# Reshaping an antibody Fv against a VapC family toxin

The target was a VapC family toxin from a type II toxin-antitoxin system of Alphaproteobacteria.

Target sequence: MYFDGTTLITLLADPDRAAAALVGAHRRFTSPLAVIEVLAARPDAGVTEFLDAQGIELRDMPPAHRLVEFAQAEGGADVGRLLHGACAAYYEAEVFVLPPQV

Starting Fv, numbered sequentially along each chain: VH: EVQLQQSGAELVKPGSSVKISCKTSGDTFKVYFINWVKQSHGKSLEWIGNIQPLWEQIRYNQKFKGKATLTVDKSSSTAYIQLNSLTSEDSAVYYCARQDYNLAGYQYTYFAYWGQGTTLTVSS VL: DIVMTQSPASLSASVGDTVTITCRASEFIRDKFTWYQQKQGGSPQLLVYAASNLADAVPSRFSGSGSGTQFSLKINRLQPEDFGTYYCQHYSLYSSAFGGGTKLEIK

This is the structural model for those sequences.
Amino acid sequence: MYFDGTTLITLLADPDRAAAALVGAHRRFTSPLAVIEVLAARPDAGVTEFLDAQGIELRDMPPAHRLVEFAQAEGGADVGRLLHGACAAYYEAEVFVLPPQV
Amino acid sequence: EVQLQQSGAELVKPGSSVKISCKTSGDTFKVYFINWVKQSHGKSLEWIGNIQPLWEQIRYNQKFKGKATLTVDKSSSTAYIQLNSLTSEDSAVYYCARQDYNLAGYQYTYFAYWGQGTTLTVSS
Amino acid sequence: DIVMTQSPASLSASVGDTVTITCRASEFIRDKFTWYQQKQGGSPQLLVYAASNLADAVPSRFSGSGSGTQFSLKINRLQPEDFGTYYCQHYSLYSSAFGGGTKLEIK
Repeated sequence: MYFDGTTLITLLADPDRAAAALVGAHRRFTSPLAVIEVLAARPDAGVTEFLDAQGIELRDMPPAHRLVEFAQAEGGADVGRLLHGACAAYYEAEVFVLPPQV
Repeated sequence: EVQLQQSGAELVKPGSSVKISCKTSGDTFKVYFINWVKQSHGKSLEWIGNIQPLWEQIRYNQKFKGKATLTVDKSSSTAYIQLNSLTSEDSAVYYCARQDYNLAGYQYTYFAYWGQGTTLTVSS
Repeated sequence: DIVMTQSPASLSASVGDTVTITCRASEFIRDKFTWYQQKQGGSPQLLVYAASNLADAVPSRFSGSGSGTQFSLKINRLQPEDFGTYYCQHYSLYSSAFGGGTKLEIK
């Protein structure tokens, strides 16, 4: 499962929710883009410690030519969505969706 | 509008191979999978596998590994399924179906567009 | 592998009836669940996506419900054009599984 920057920001802000929400999430990973988005929003965030604690692997971005091919095919979206979408598609992964709070 | 046009019906002998085509026309600006589905007479739909034309990523149902081979010709927007070592159990209608990528949700959706089906009859 | 158990396998009903078709997933699938309609001689057509959203041009007499492992399709005030076969589906990035189908016949 791929974790985007918005999800990581939310999970970092609410540790109890993170512990409950991640039950059953398999093969957890994220990207440098998501980590940079976390740090851009919260420069003092312990993102590395959080990834280690939650078993979330940090993988490389897809090769540049794959990113360009994906953007040419999809078009019309903002850059952040394109890059996260390309990460999930390249690694053939579902994107983790945070369960709604009651 | 997106349309999927499949090749015509096939009547073949046991032990032979067949290749069925699925040509996509219409808007092609999306990332998508072409899925292949078998429908036996009086039986439910069976998923065979899929192929993503952009990067040629391929997935097979384990049941169909060695039976089916999925390929794509990107220049003609045509996907293919090859079925090998045919028996009477392979007699069915074969569908291709397009599954688009929903970038807003970062996920592939339902099978939005279906081909008309290709009837395969394996008879001695 | 996820198994979709669809019931009933066949159903006889009259025009104007209300019918319900059910489908159970062998494990939790949340809302990765779709209903298709297949009329005789045609390809499957999308009816309901994400368990409860009607596809474009589908009449409001159709409704989908459920989440997790239990799903249903309800058809109010059956019309002559509603007779055919209905299939449930679970889909994921890695695979897809269909229910056994429900043949809806005129009584």

All structures and binding outcomes here were computed, and none was checked by experiment.

## Mutant 1: VH Tyr106Val and VL Ser92Tyr

Combining VH Tyr106Val with VL Ser92Tyr sharply reduced predicted binding. VH Tyr106, in CDR-H3, had rested against target Arg81, His84, Gly85 and Val95, while VL Ser92, in CDR-L3, only grazed target Glu94. The mutant could not be placed reliably on the toxin. Valine may have been too short to cover the tyrosine's patch, although the pairing left the cause open.

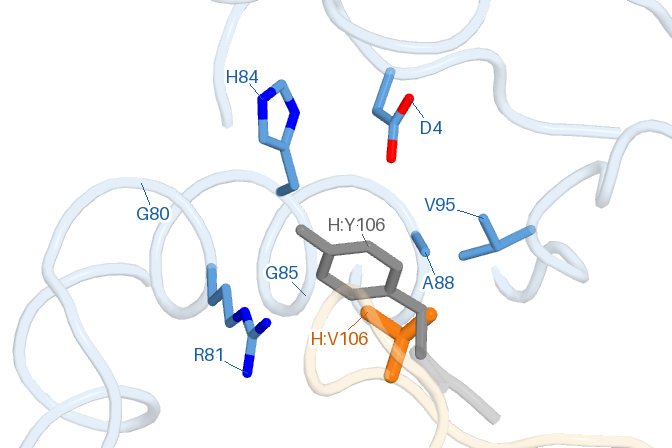
VH Tyr106Val near target Arg81, His84, Gly85 and Val95, with the old side chain in gray, the new one in orange and target residues in blue. Throughout, dashed lines are the polar contacts of just the one model drawn; the text follows the consensus of the predictions, so the two can differ.

## Mutant 2: VH Val31Ser and VH Tyr108Phe

With VH Val31Ser and Tyr108Phe, the Fv was predicted to bind far worse than the working design, still the starting sequence. VH Val31, in CDR-H1, had packed against target Phe70 and Glu74 and hydrogen-bonded to the latter through its backbone. VH Tyr108 had barely reached target Ala89. No dependable complex emerged. Small, polar serine plausibly covered Phe70 poorly, but the lost tyrosine hydroxyl could also have mattered.

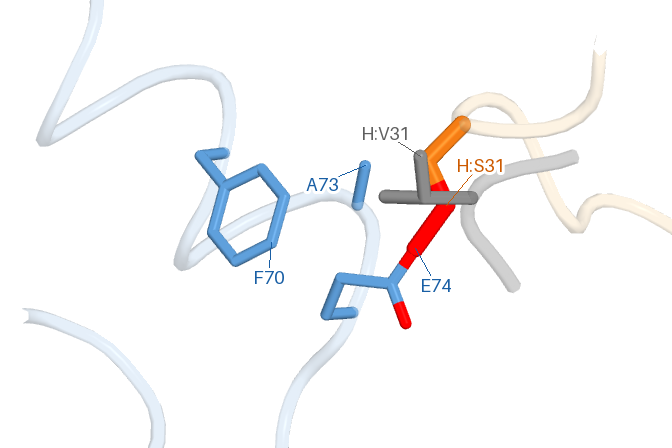
VH Val31Ser beside target Phe70, Ala73 and Glu74.

## Mutant 3: VH Phe29Arg and VH Lys30Arg

The CDR-H1 replacements VH Phe29Arg and Lys30Arg left predicted binding essentially unchanged and were not kept. The original residues had made backbone hydrogen bonds, Phe29 to target Glu74 and Lys30 to target Ala73. Afterwards, VH Arg29 skimmed Ala73 and VH Arg30 formed a salt bridge with Glu74. The new charge pair may simply have offset the lost bonds.

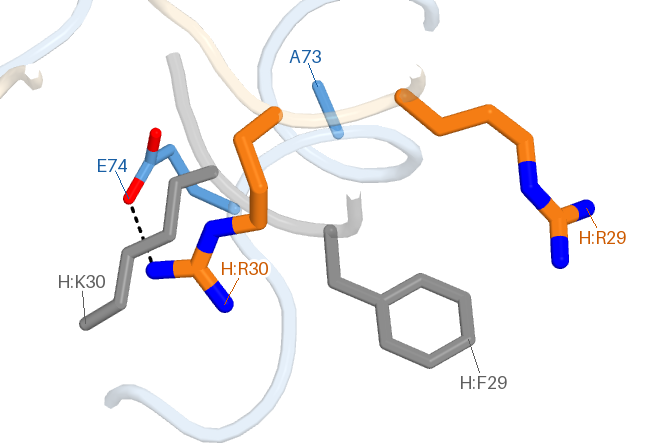
VH Phe29Arg and Lys30Arg next to target Ala73 and Glu74.

## Mutant 4: VH Tyr106Thr

On its own, VH Tyr106Thr reduced predicted binding. The mutant's position on the toxin was uncertain, but this time the loss belonged to a single replacement. Threonine retained a hydroxyl without the ring, suggesting that the patch from target Arg81 to Val95 needed tyrosine's reach and broad, flat face.

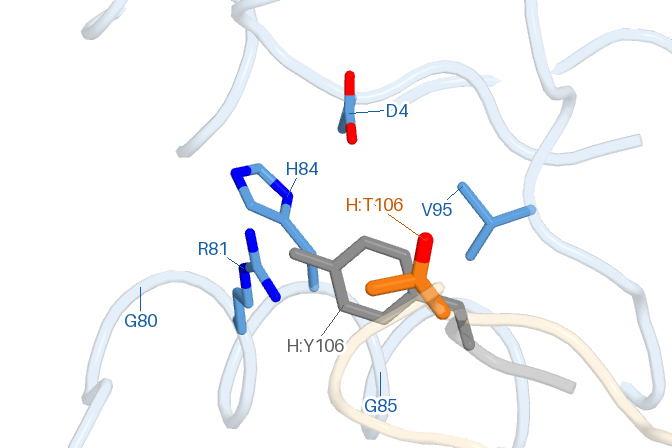
VH Tyr106Thr with target Arg81, His84, Gly85 and Val95.

## Mutant 5: VH Gln57His and VL Ser92Tyr

Predicted binding improved with VH Gln57His and VL Ser92Tyr, and this mutant became the working design. In CDR-H2, Gln57 had hydrogen-bonded to the backbone of target Ala89 and Tyr90. Histidine gave up those bonds, packed against Tyr90 and kept the contact with target Glu92. VL Tyr92 lay against target Glu94, which serine had hardly touched.

Nearby, VL Arg30 gained a salt bridge to Glu94 and VH Tyr101 reached target Ala89, while some packing on target Ala73 and Glu92 disappeared. The added rings may have fitted the surface more closely, though neither could be credited alone. The presence of VL Tyr92 here also pointed to VH Tyr106Val as the likelier problem in mutant 1.

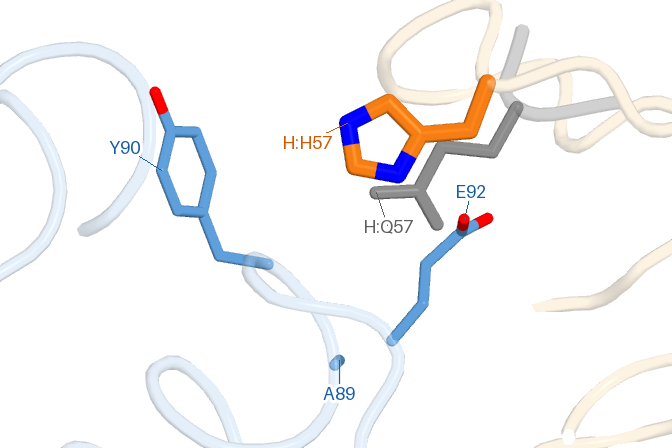
VH Gln57His beside target Ala89, Tyr90 and Glu92.

## Mutant 6: VH Leu54Arg and VH Leu103Val

VH Leu54Arg together with Leu103Val greatly reduced predicted binding. Both leucines had touched target Phe70, with Leu54 in CDR-H2 also meeting target Glu69, and Leu103 in CDR-H3 meeting target Arg81 and Leu82. The mutant had no trustworthy binding mode. Adding a charge and shortening a side chain probably disturbed the hydrophobic cover around Phe70.

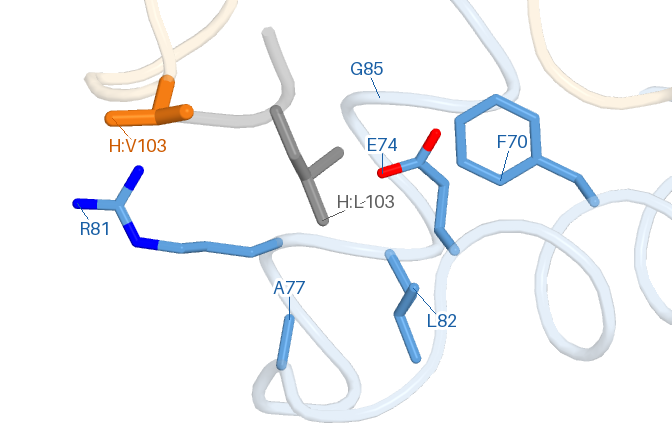
VH Leu103Val, overlaid on the earlier design's pose, near target Phe70, Arg81 and Leu82.

## Mutant 7: VH His57Lys and VH Tyr106Gln

The mutant carrying VH His57Lys and Tyr106Gln was predicted to bind much worse. It lacked both the ring that had met target Tyr90 and Glu92 and the ring beside target His84 and Gly85, and it could not be docked with confidence. Flexible polar chains may have been poor substitutes. Given mutant 4, losing VH Tyr106 was a likely contributor.

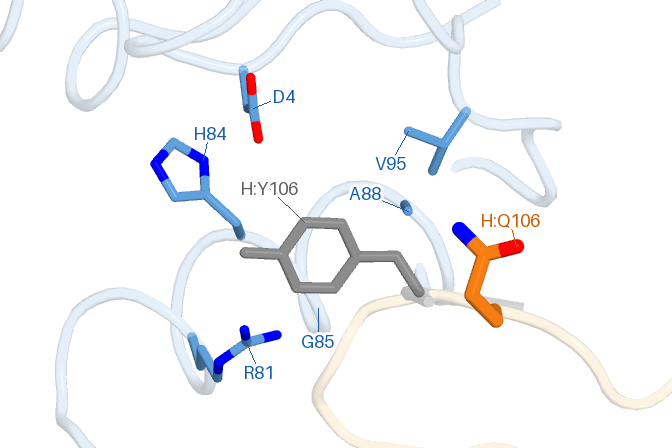
VH Tyr106Gln, superimposed on the earlier design's pose, with target Arg81, His84, Gly85 and Val95.

## Mutant 8: VH Tyr106Arg and VL Tyr94Leu

Pairing VH Tyr106Arg with VL Tyr94Leu reduced predicted binding. VH Arg106 made a salt bridge with target Asp4, but lost the tyrosine's packing and sat close to the like charge of target Arg81. VL Tyr94 had packed on target Glu92 and Ala93 and hydrogen-bonded to the Ala93 backbone, whereas leucine only brushed that loop. VH Tyr101 also lost touch with target Gly85, and VL Arg30 lost its salt bridge. The new charge pair apparently could not make up for these losses.

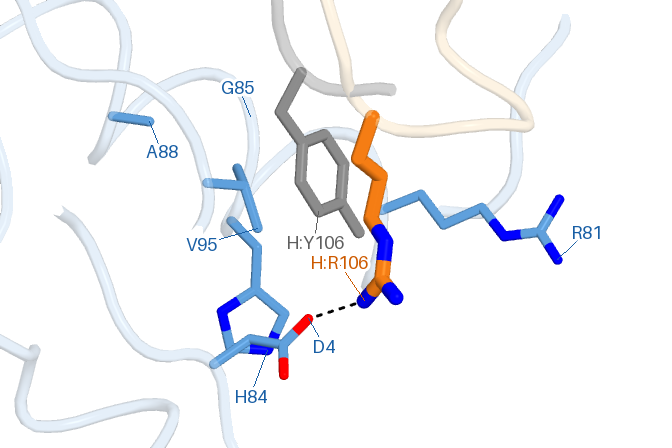
VH Tyr106Arg among target Asp4, Arg81, His84 and Val95.

## Mutant 9: VH Tyr101Phe and VL Tyr94Lys

Predicted binding was about the same after VH Tyr101Phe and VL Tyr94Lys, so the working design stayed. VH Phe101 preserved the packing on target Phe70, Gly85 and Ala89 without the hydrogen bond to the Gly85 backbone, suggesting that the ring mattered more than the hydroxyl. VL Lys94 barely met target Glu92, and other VL contacts with target Glu94 vanished. The contacts did not explain why this cost so little.

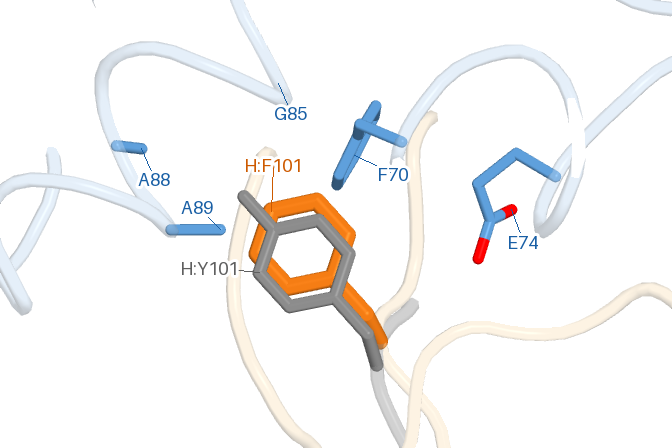
VH Tyr101Phe facing target Phe70, Gly85 and Ala89.

## Mutant 10: VH Lys30Arg and VH His57Asn

VH Lys30Arg plus His57Asn left predicted binding effectively unchanged, and neither was retained. Like lysine, VH Arg30 only grazed target Ala73 and Glu74. VH Asn57 lost the histidine's packing on target Tyr90 and scarcely reached target Glu92. Meanwhile VH Leu54 regained target Ala73 and VL Tyr92 hydrogen-bonded to target Glu94, perhaps compensating. A ring at VH 57 thus seemed dispensable.

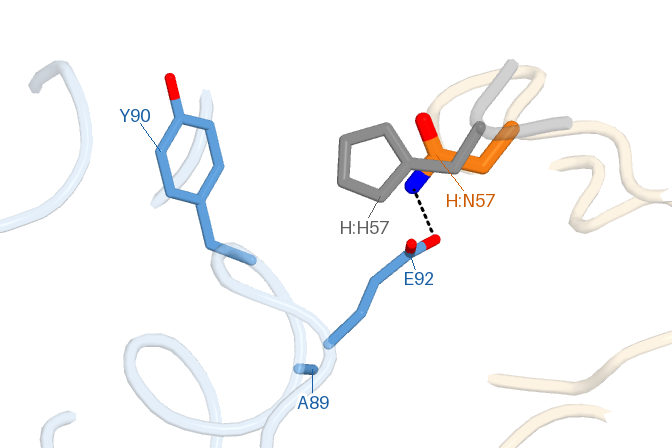
VH His57Asn near target Ala89, Tyr90 and Glu92.

## Mutant 11: VL Arg30Tyr

With VL Arg30Tyr in CDR-L1, the Fv was predicted to bind about as well as before, and the working design stood. Arginine had supplied a salt bridge to target Glu94 and a hydrogen bond to the backbone of target Val95. Tyrosine instead leaned on target Met1. This position appeared able to trade polar contacts for packing.

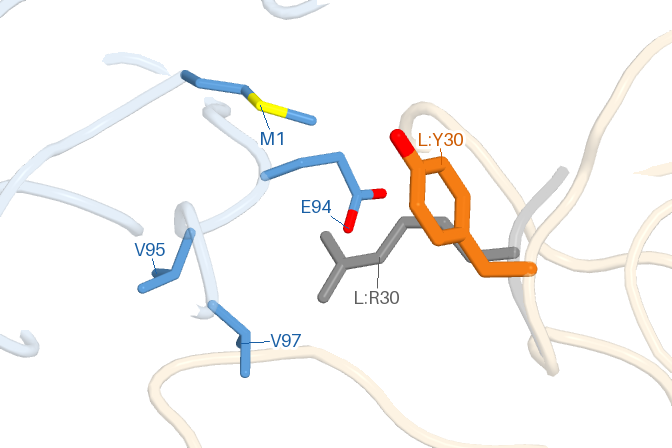
VL Arg30Tyr with target Met1, Glu94 and Val95.

## Mutant 12: VH Val31Ile and VH Leu103Asp

The combination of VH Val31Ile and Leu103Asp was predicted to bind worse. Both original residues had packed on target Phe70, and no reliable pose was found for the mutant. Aspartate would have put a charge beside target Phe70 and Leu82, a plausible penalty. The bulkier isoleucine might also have fitted badly.

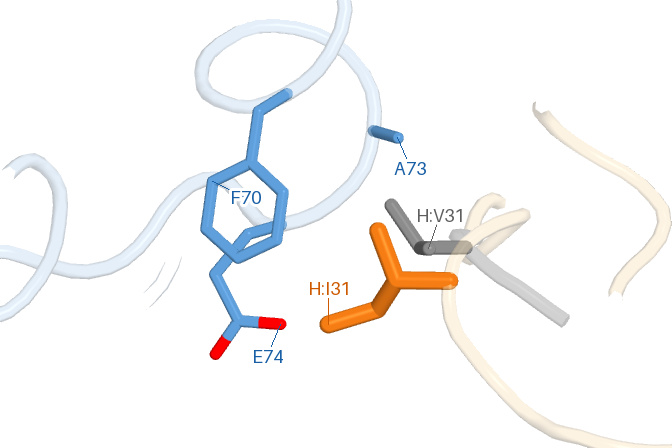
VH Val31Ile next to target Phe70, Ala73 and Glu74.

## Mutant 13: VL Leu93Asn

The single replacement VL Leu93Asn improved predicted binding and joined the working design. In CDR-L3, asparagine kept leucine's backbone hydrogen bond to target Glu94, though not its packing there. VL Lys32 now packed against Glu94 and VH Tyr106 extended to target Asp4, while VL Tyr94 lost its bond to the target Ala93 backbone. A smaller polar residue may have suited this acidic loop and let its neighbors settle closer.

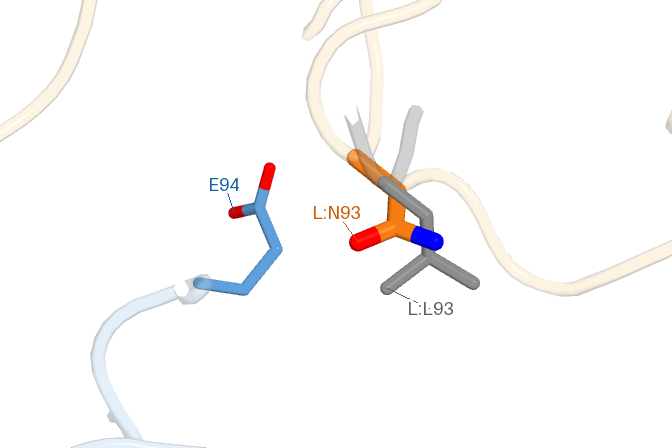
VL Leu93Asn beside target Glu94.

## Mutant 14: VH Trp55Tyr and VL Tyr94Thr

Predicted binding was severely reduced by VH Trp55Tyr with VL Tyr94Thr. In CDR-H2, Trp55 had spanned target Arg66, Phe70, Ala89 and Tyr90 and hydrogen-bonded to target Glu69. VL Tyr94 had packed on target Glu92 and Ala93 and bonded to the target Ala88 backbone. The mutant's placement was unreliable. Since mutant 9 had tolerated losing VL Tyr94, the large indole seemed the more serious loss, though it was never replaced alone.

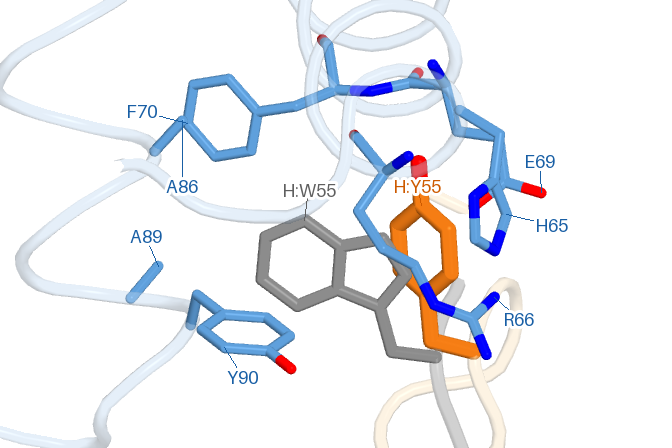
VH Trp55Tyr, laid over the earlier design's pose, among target Arg66, Glu69, Phe70, Ala89 and Tyr90.

## Mutant 15: VH Phe29Ser and VH Phe33Leu

After VH Phe29Ser and Phe33Leu, the Fv was predicted to bind better, and both replacements were kept. VH Ser29 grazed target Ala73 and Glu74 much as phenylalanine had. VH Phe33 had just reached target Glu92, whereas leucine made no lasting contact, and VH His57 lost a hydrogen bond to Glu92. These contacts did not account for the gain.

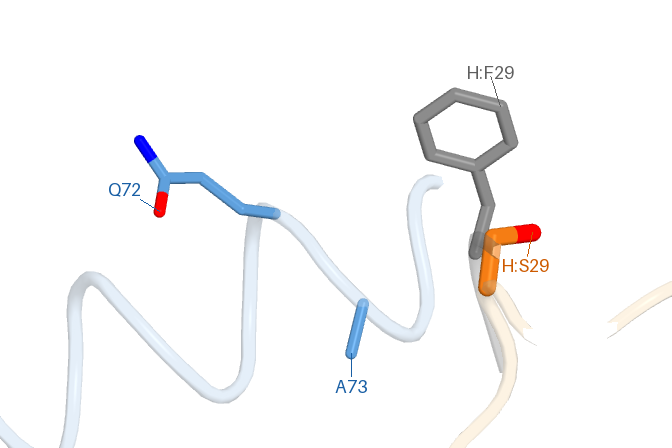
VH Phe29Ser near target Gln72 and Ala73.

## What the predictions favored for this toxin

Mutant 15 was the best design overall, carrying VH Phe29Ser, Phe33Leu and Gln57His with VL Ser92Tyr and Leu93Asn. It was predicted to bind far better than the starting Fv, with moderate confidence in the modelled interface.

Final sequence: VH: EVQLQQSGAELVKPGSSVKISCKTSGDTSKVYLINWVKQSHGKSLEWIGNIQPLWEHIRYNQKFKGKATLTVDKSSSTAYIQLNSLTSEDSAVYYCARQDYNLAGYQYTYFAYWGQGTTLTVSS VL: DIVMTQSPASLSASVGDTVTITCRASEFIRDKFTWYQQKQGGSPQLLVYAASNLADAVPSRFSGSGSGTQFSLKINRLQPEDFGTYYCQHYYNYSSAFGGGTKLEIK

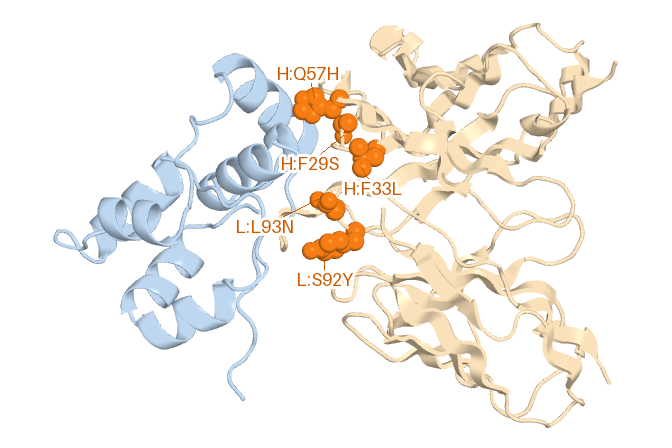
The final complex, with the target in pale blue, the binder in pale orange and side chains that differ from the start as orange spheres.

The predictions favored hydrophobic and aromatic cover over the toxin's helices. Around target Phe70, that meant VH Val31, Leu54 and Leu103, tryptophan at VH 55 and an aromatic ring at VH 101. Tyrosine at VH 106 suited the patch formed by target Arg81, His84, Gly85 and Val95, and every mutant lacking it was predicted to bind worse.

Along the target's acidic loop, the favored design met Glu92 with VH His57 and Arg59, and Glu94 with VL Arg30, Lys32, Tyr92 and Asn93. Of these, only the small, polar Asn93 showed a predicted benefit in isolation. VH 29, 30 and 57 and VL 30 and 94 each tolerated some change.

The changes to avoid, judging mostly from paired replacements, were shrinking or charging the side chains around target Phe70 and giving up VH Trp55 or Tyr106, even in exchange for a salt bridge.